Side-chain replacements in a minibinder against a Rhodococcus protein

A glutamate flanked by leucines and other acidic residues marked the site on the target, a hemerythrin-like domain-containing protein from Rhodococcus.

Target sequence: MTTPTAHTTRPDTREMVVVHNCFRRQFAALPALVRRVPAGDTARAGEVVTFFEELATALHHHHSSEDDLLWPKLLDRAPTDAALVLRMEEQHERISELLSLARTQGAAFTADAVDGEPLAKTLTALSDALCEHLAEEERHILPMAEQFMTLAEWQEMGDRGRASIPKDRLLVFLGFILQGATPEERRMFLSEMPFAARMAWSILGRRAFRKDYRRIYRTEPAAF

Starting binder: SREERKAESRAAYRRLEAAFERTLALAAQGTPDAIAMSIAYAKRLKYRARVNRIWFRDLLTADGIDADDDPDFRGLSELLRRIERLIRELEAL

This is the structural model for those sequences.
Amino acid sequence: MTTPTAHTTRPDTREMVVVHNCFRRQFAALPALVRRVPAGDTARAGEVVTFFEELATALHHHHSSEDDLLWPKLLDRAPTDAALVLRMEEQHERISELLSLARTQGAAFTADAVDGEPLAKTLTALSDALCEHLAEEERHILPMAEQFMTLAEWQEMGDRGRASIPKDRLLVFLGFILQGATPEERRMFLSEMPFAARMAWSILGRRAFRKDYRRIYRTEPAAF
Amino acid sequence: SREERKAESRAAYRRLEAAFERTLALAAQGTPDAIAMSIAYAKRLKYRARVNRIWFRDLLTADGIDADDDPDFRGLSELLRRIERLIRELEAL
């Protein structure tokens, strides 16, 4: 009785939707965070831009894992949908352009904190482009991934993305992910984590998240 | 770290270079099928090169480095021009 492969189970793509919803929430909030920085408050501008930079880096690596590990397999295994994959790649390029512009504008904004409007407008455009992209990906790509990817291939892609998060920021990022999730989604997402990570979350994670949330948003996060 | 991320971007550039050489070899076969496949491959390489170039420039800029002074950045920029040229040439056939 040898299991033919540990990889006969198809990917459960719900975990990616949970991560996508975190990106949606955080990028949508950034324009208002920028606009609320008092003129001249370079310390506050720095906090907001640093948070943007963390999100931008995480998003870049999320997309890079798809570019490296997902698109080639879908193109090989589902060639009749090549136009869809090419559109996803084009959307990733557009998002990369907006992230780069926002980085440039963020650097200028942190220098004196005088005029955040160019950055806020770019972040609004970025949020809109991201939401459109994620919706199309969830509608069209995730079903293809369930059909054409093995579980091991899916897990490798997810592991690459998670490995890009600095270890001292994992608990905070996990908090942002879980904050908007349903109880069922939270259980599912936590069950995918290594034991050591689950222990760190149960002992320290809620406090680390709440502290960082208050620093960034200047309010209490909803309890979960 | 940023140094590790720059190293990853340089490695990605070298992989794109190798993939482009294979695409050139395929295009050189000259058959309609080889040309069509080469256009598709080149377009994918174009998007990946553009994204890598944007990211690498941002990493270099964050360290105060003028990207045009970095030999790999210059090489990646030239590779992108070569990919774009190949696409134009093949689509004109």

That glutamate, Glu89, formed a salt bridge with Arg44 on the binder's second helix, which lay across the target's helices. All structures and outcomes were computed, so prediction rather than assay decided each comparison. Each round made replacements in the parent sequence, the best binder so far.

1. Following replacement of tyrosine 47 and arginine 48 with phenylalanine, and arginine 50 with lysine, the complex showed greatly impaired predicted binding. In the parent, Tyr47 lay against target Glu89 and Glu93, while Arg48 and Arg50 paired with target Asp68 and Glu93. The variant could not be placed reliably. Phenylalanines may have suited this acidic surface poorly, but no replacement was isolated.

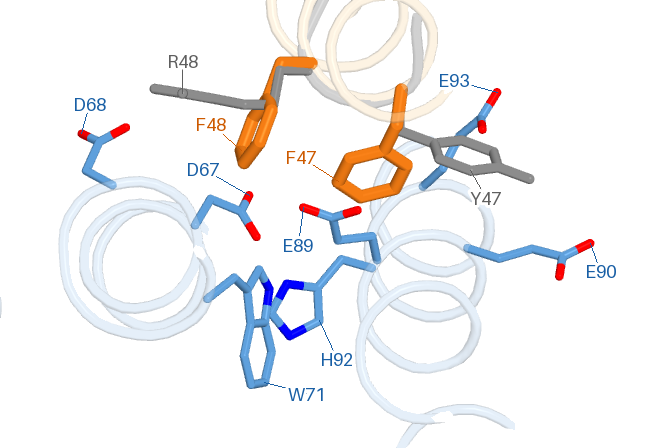
Tyrosine 47 and arginine 48 to phenylalanine, overlaid near target Asp68, Glu89 and Glu93, with old side chains gray, new ones orange and target residues blue. Only one of the repeated predictions is pictured each time, with dashes for its possible hydrogen bonds; only those that persist from model to model count as bonds in the text.

2. Aspartate 33 to glutamate, arginine 44 to serine and aspartate 58 to serine yielded a much looser binder in the prediction. Binder Asp33 had no stable contact, but Arg44 had paired with target Glu89, and Asp58 with target Arg103. No dependable complex emerged to show which loss mattered.

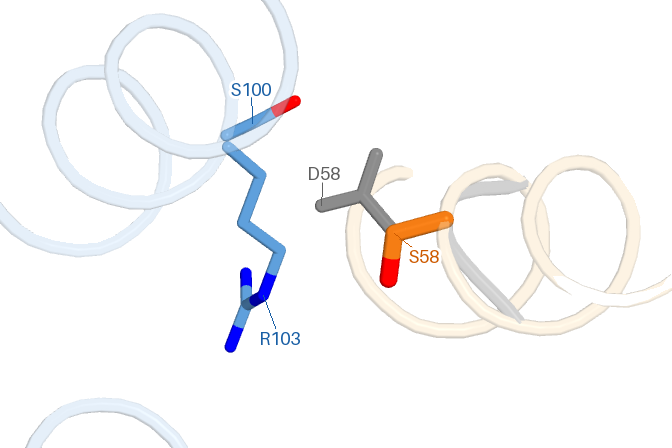
Aspartate 58 to serine, overlaid near target Ser100 and Arg103.

3. Against arginine 5 to asparagine, glutamate 8 to serine and arginine 50 to methionine, the parent sequence was predicted to remain far better. On the binder's first helix, Arg5 and Glu8 had only grazed the target around His61. Losing Arg50's salt bridge to target Glu93 was a plausible cause, though the variant's placement was uncertain.

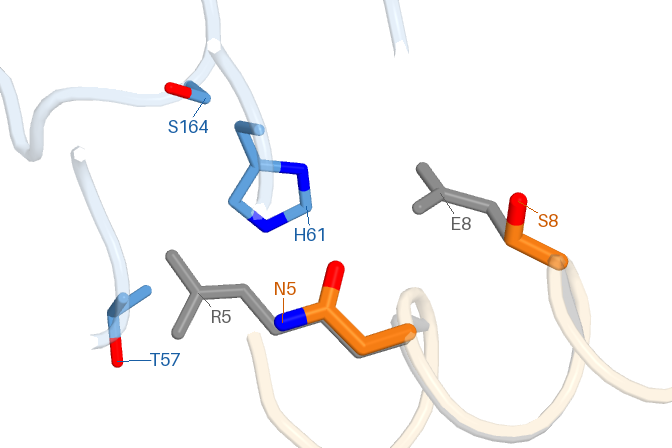
Arginine 5 to asparagine and glutamate 8 to serine, overlaid near target Thr57, His61 and Ser164.

4. With aspartate 58 to threonine, binding was expected to be much poorer. The aspartate had combined a hydrogen bond to target Ser100 with a salt bridge to Arg103. Threonine offered a hydroxyl but no charge, which may explain why no convincing complex formed.

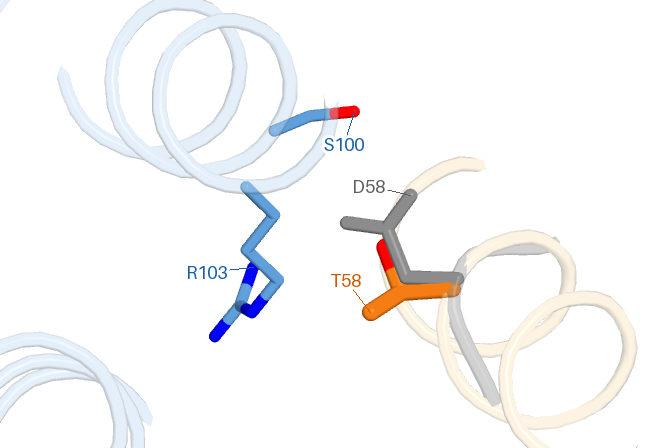
Aspartate 58 to threonine, overlaid near target Ser100 and Arg103.

5. Following aspartate 58 to serine alone, modelled binding was severely impaired. Again the binder found no settled position. Both branched and unbranched hydroxyl side chains had now failed, suggesting that the carboxylate beside target Arg103 mattered. This replacement was enough by itself to give a loss like that of round 2.

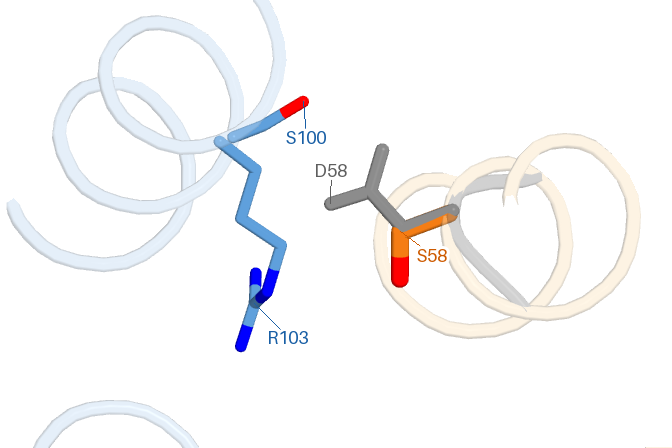
Aspartate 58 to serine, laid on the parent's pose beside target Ser100 and Arg103.

6. Tryptophan 55 to glutamine, applied to this binder, yielded a far looser predicted binder. The indole on the second helix had rested against target His60 and Arg103. Glutamine probably could not supply that broad, flat surface, and the variant had no reliable binding geometry.

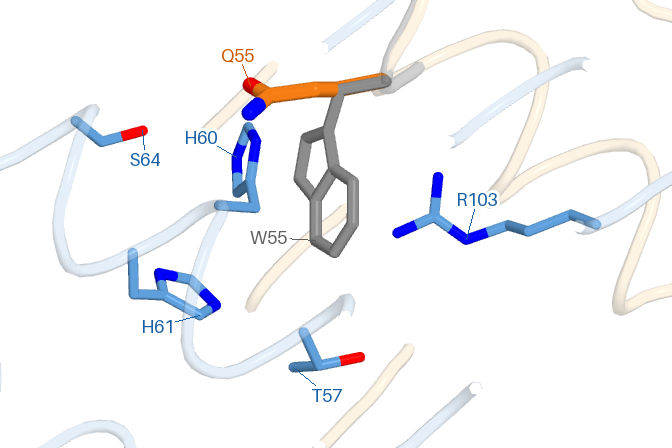
Tryptophan 55 to glutamine, overlaid near target Thr57, His60 and Arg103.

7. With arginine 48 to alanine, the parent sequence was far outperformed in the prediction. Alanine gave up the salt bridge to target Asp68 and only brushed Glu89. The binder's first helix, however, became engaged: Arg15 paired with target Asp68, Glu8 hydrogen-bonded to His61, and Arg5 met Thr57. Binder Arg44 and Arg48, a helical turn apart, may have crowded or repelled each other. The Ala48 variant became the parent sequence.

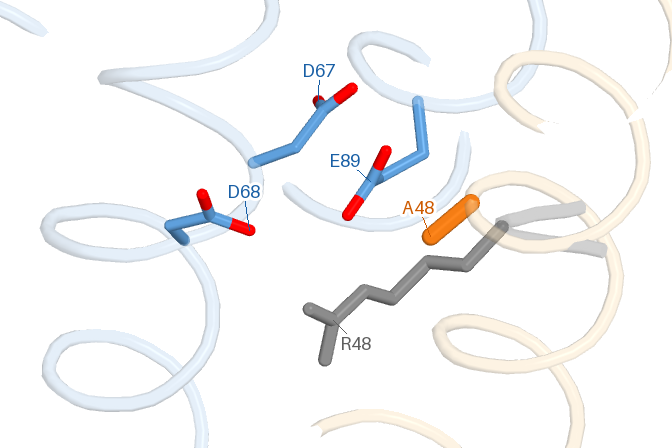
Arginine 48 to alanine, with target Asp67, Asp68 and Glu89.

8. With arginine 15 to methionine, arginine 44 to valine and tyrosine 47 to tryptophan, binding was expected to be far poorer. The arginines' salt bridges to target Asp68 and Glu89 disappeared, and the binder moved. Its Met15 now met target Ser202 and Ile203, Val44 met Met199 and Ala200, and Trp47 met Leu171. The more hydrophobic face presumably no longer complemented the acidic site.

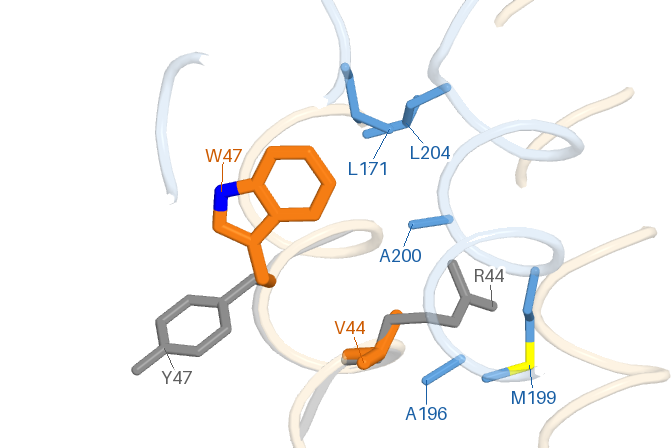
Arginine 44 to valine and tyrosine 47 to tryptophan, with the parent overlaid, near target Leu171, Met199 and Ala200.

9. Following lysine 43 to threonine, arginine 44 to valine and tyrosine 47 to histidine, computed binding was greatly impaired. Binder Lys43 had leaned on target Leu86, whereas Thr43 had no lasting partner. The binder relocated, bringing Val44 to target Arg24, Ala28 and Cys131, and His47 to Cys131. Reduced positive charge may have released it from the original site.

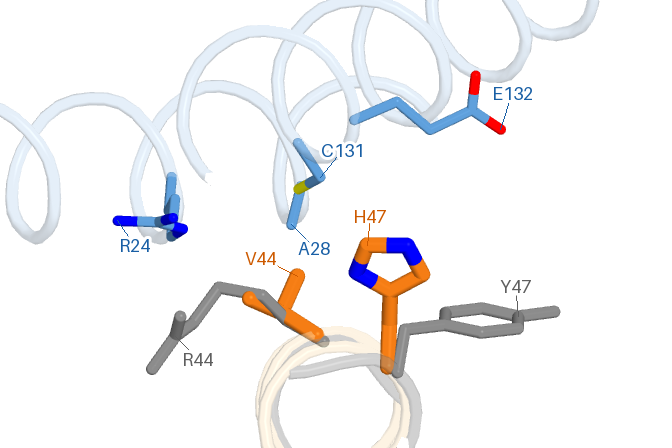
Arginine 44 to valine and tyrosine 47 to histidine, with the parent overlaid, near target Arg24, Ala28 and Cys131.

10. Arginine 44 to serine yielded a much looser binder in the model. In this parent, Arg44 lay along target Trp71, Pro72 and Leu75, hydrogen-bonded to the Asp67 backbone and paired with Glu89. Serine was too short to span these partners, and the variant could not be placed with confidence. With alanine at 48, apparently no neighbor could compensate.

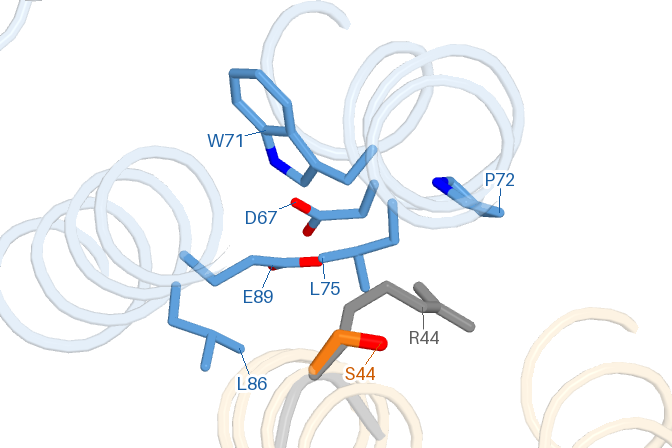
Arginine 44 to serine, overlaid near target Asp67, Trp71, Leu75 and Glu89.

11. Against arginine 5 to histidine, tyrosine 47 to arginine and isoleucine 54 to threonine, the parent sequence remained much the better predicted binder. His5 kept the contacts with target Thr57 and His61, and Arg47 added a salt bridge to Glu90. But Thr54 lost most of isoleucine's packing against target Ser96 and Glu97, while binder Met37 parted from target Pro79, and Tyr41 from Leu75 and Asp76. The lost packing seemingly outweighed the new charge pair.

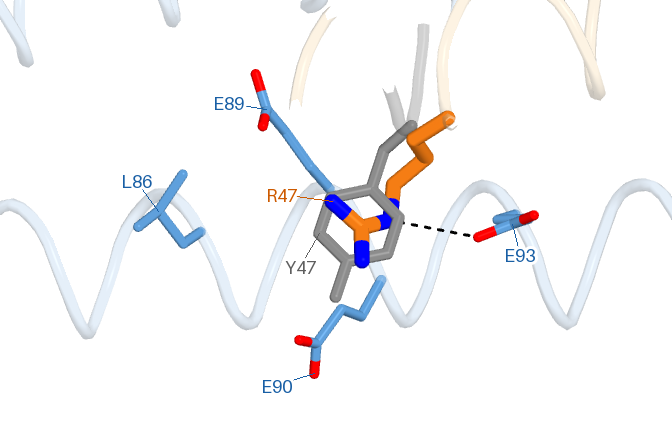
Tyrosine 47 to arginine, with target Glu89, Glu90 and Glu93.

12. With arginine 5 to aspartate, arginine 44 to serine and alanine 48 to arginine, binding was expected to be better. Ser44 hydrogen-bonded to target Glu89, while Arg48 took over the bond to the Asp67 backbone and paired with Asp68. Asp5 hydrogen-bonded to target His61 as binder Glu8 let go of it. Arg48 probably covered for the missing Arg44, although no single replacement could be credited. All three were carried into the new parent sequence.

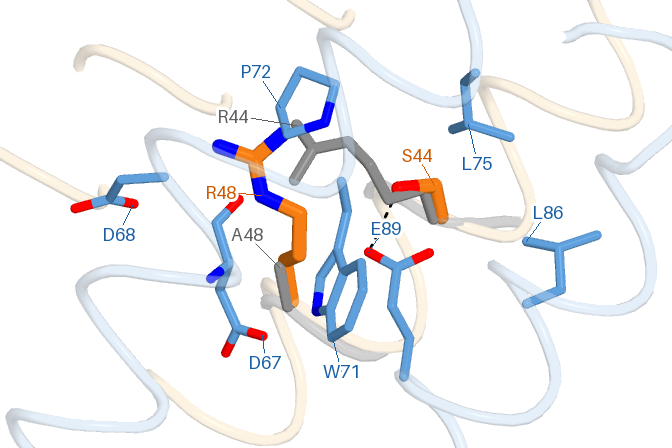
Arginine 44 to serine and alanine 48 to arginine, with target Asp67, Asp68 and Glu89.

13. Following tyrosine 47 to histidine, predicted binding was essentially unchanged. The smaller ring still lay against target Glu89 and Glu90, and exchanged packing against Glu93 for a hydrogen bond. Either polar ring seemed to suit these glutamates, and the parent sequence kept tyrosine.

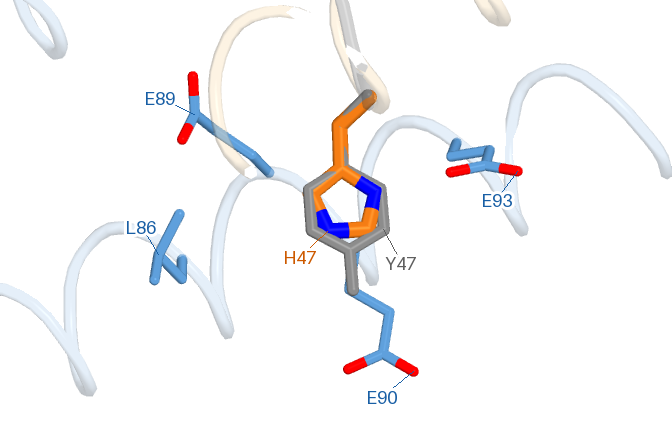
Tyrosine 47 to histidine, with target Glu89, Glu90 and Glu93.

14. Lysine 43 to arginine, serine 44 to proline and arginine 48 to valine yielded a far looser modelled binder. The side chains that had bonded to target Glu89, Asp67 and Asp68 were gone, and no trustworthy arrangement showed whether Arg43 still reached target Leu86. Proline may also have distorted the second helix.

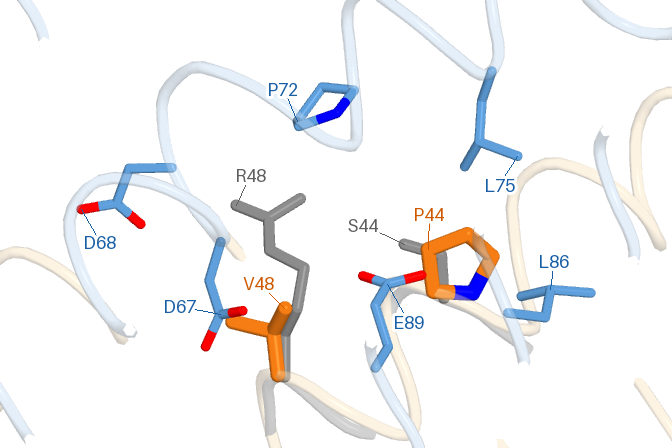
Arginine 48 to valine and serine 44 to proline, overlaid near target Asp67, Asp68 and Glu89.

15. Against lysine 43 to leucine, arginine 48 to glutamate and tryptophan 55 to asparagine, the parent sequence was predicted to bind far better. The binder shifted elsewhere: Glu48 paired with target Arg24, Asn55 met Arg139, and Leu43 had no regular partner. Repulsion from target Asp68 and loss of the indole against His60 could both have contributed.

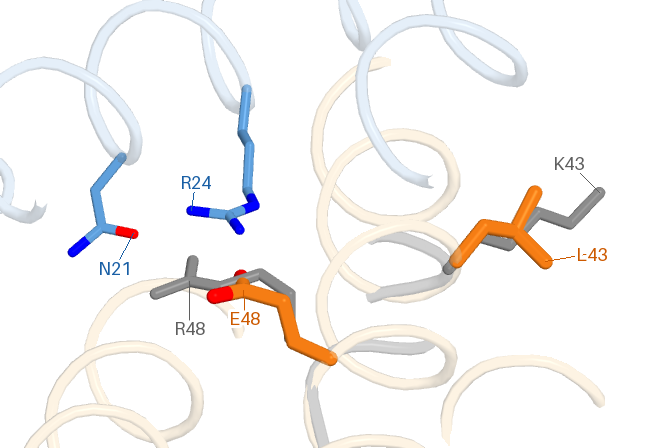
Arginine 48 to glutamate and lysine 43 to leucine, with the parent overlaid, near target Asn21 and Arg24.

The best design overall came from round 12 and was predicted to bind far better than the start. Because arginine had returned to position 48, it differed from the start only by arginine 5 to aspartate and arginine 44 to serine.

Final binder: SREEDKAESRAAYRRLEAAFERTLALAAQGTPDAIAMSIAYAKSLKYRARVNRIWFRDLLTADGIDADDDPDFRGLSELLRRIERLIRELEAL

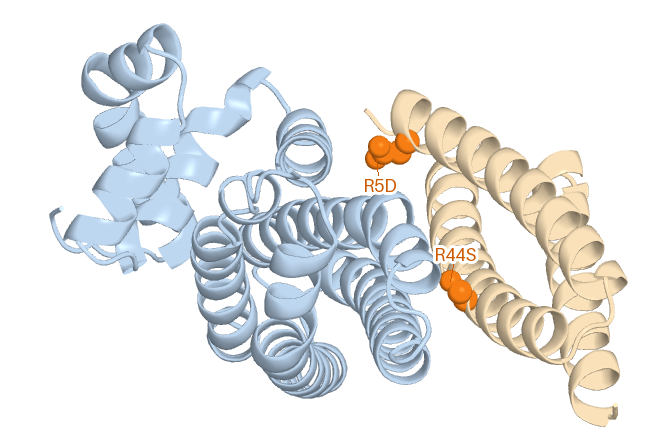
The final complex, with the target pale blue, the binder pale orange, and binder Asp5 and Ser44 as orange spheres.

For this target, the predictions favored an interface carried by the binder's second helix. Single replacements supported a large aromatic at 55, against target His60 and Arg103, and a carboxylate at 58, beside Ser100 and Arg103. The better designs had one arginine at either 44 or 48, reaching the target's Asp67 backbone, with a small residue at the other position. Position 47 accepted tyrosine or histidine over the target's glutamates.

Less directly, the predictions favored keeping binder Arg50 at target Glu93, Arg15 at Asp68 and a hydrogen-bonding partner for His61, along with packing from binder Met37, Tyr41, Val51 and Ile54. They disfavored small neutral residues at 58, amides at 55, and leaving both 44 and 48 without arginine.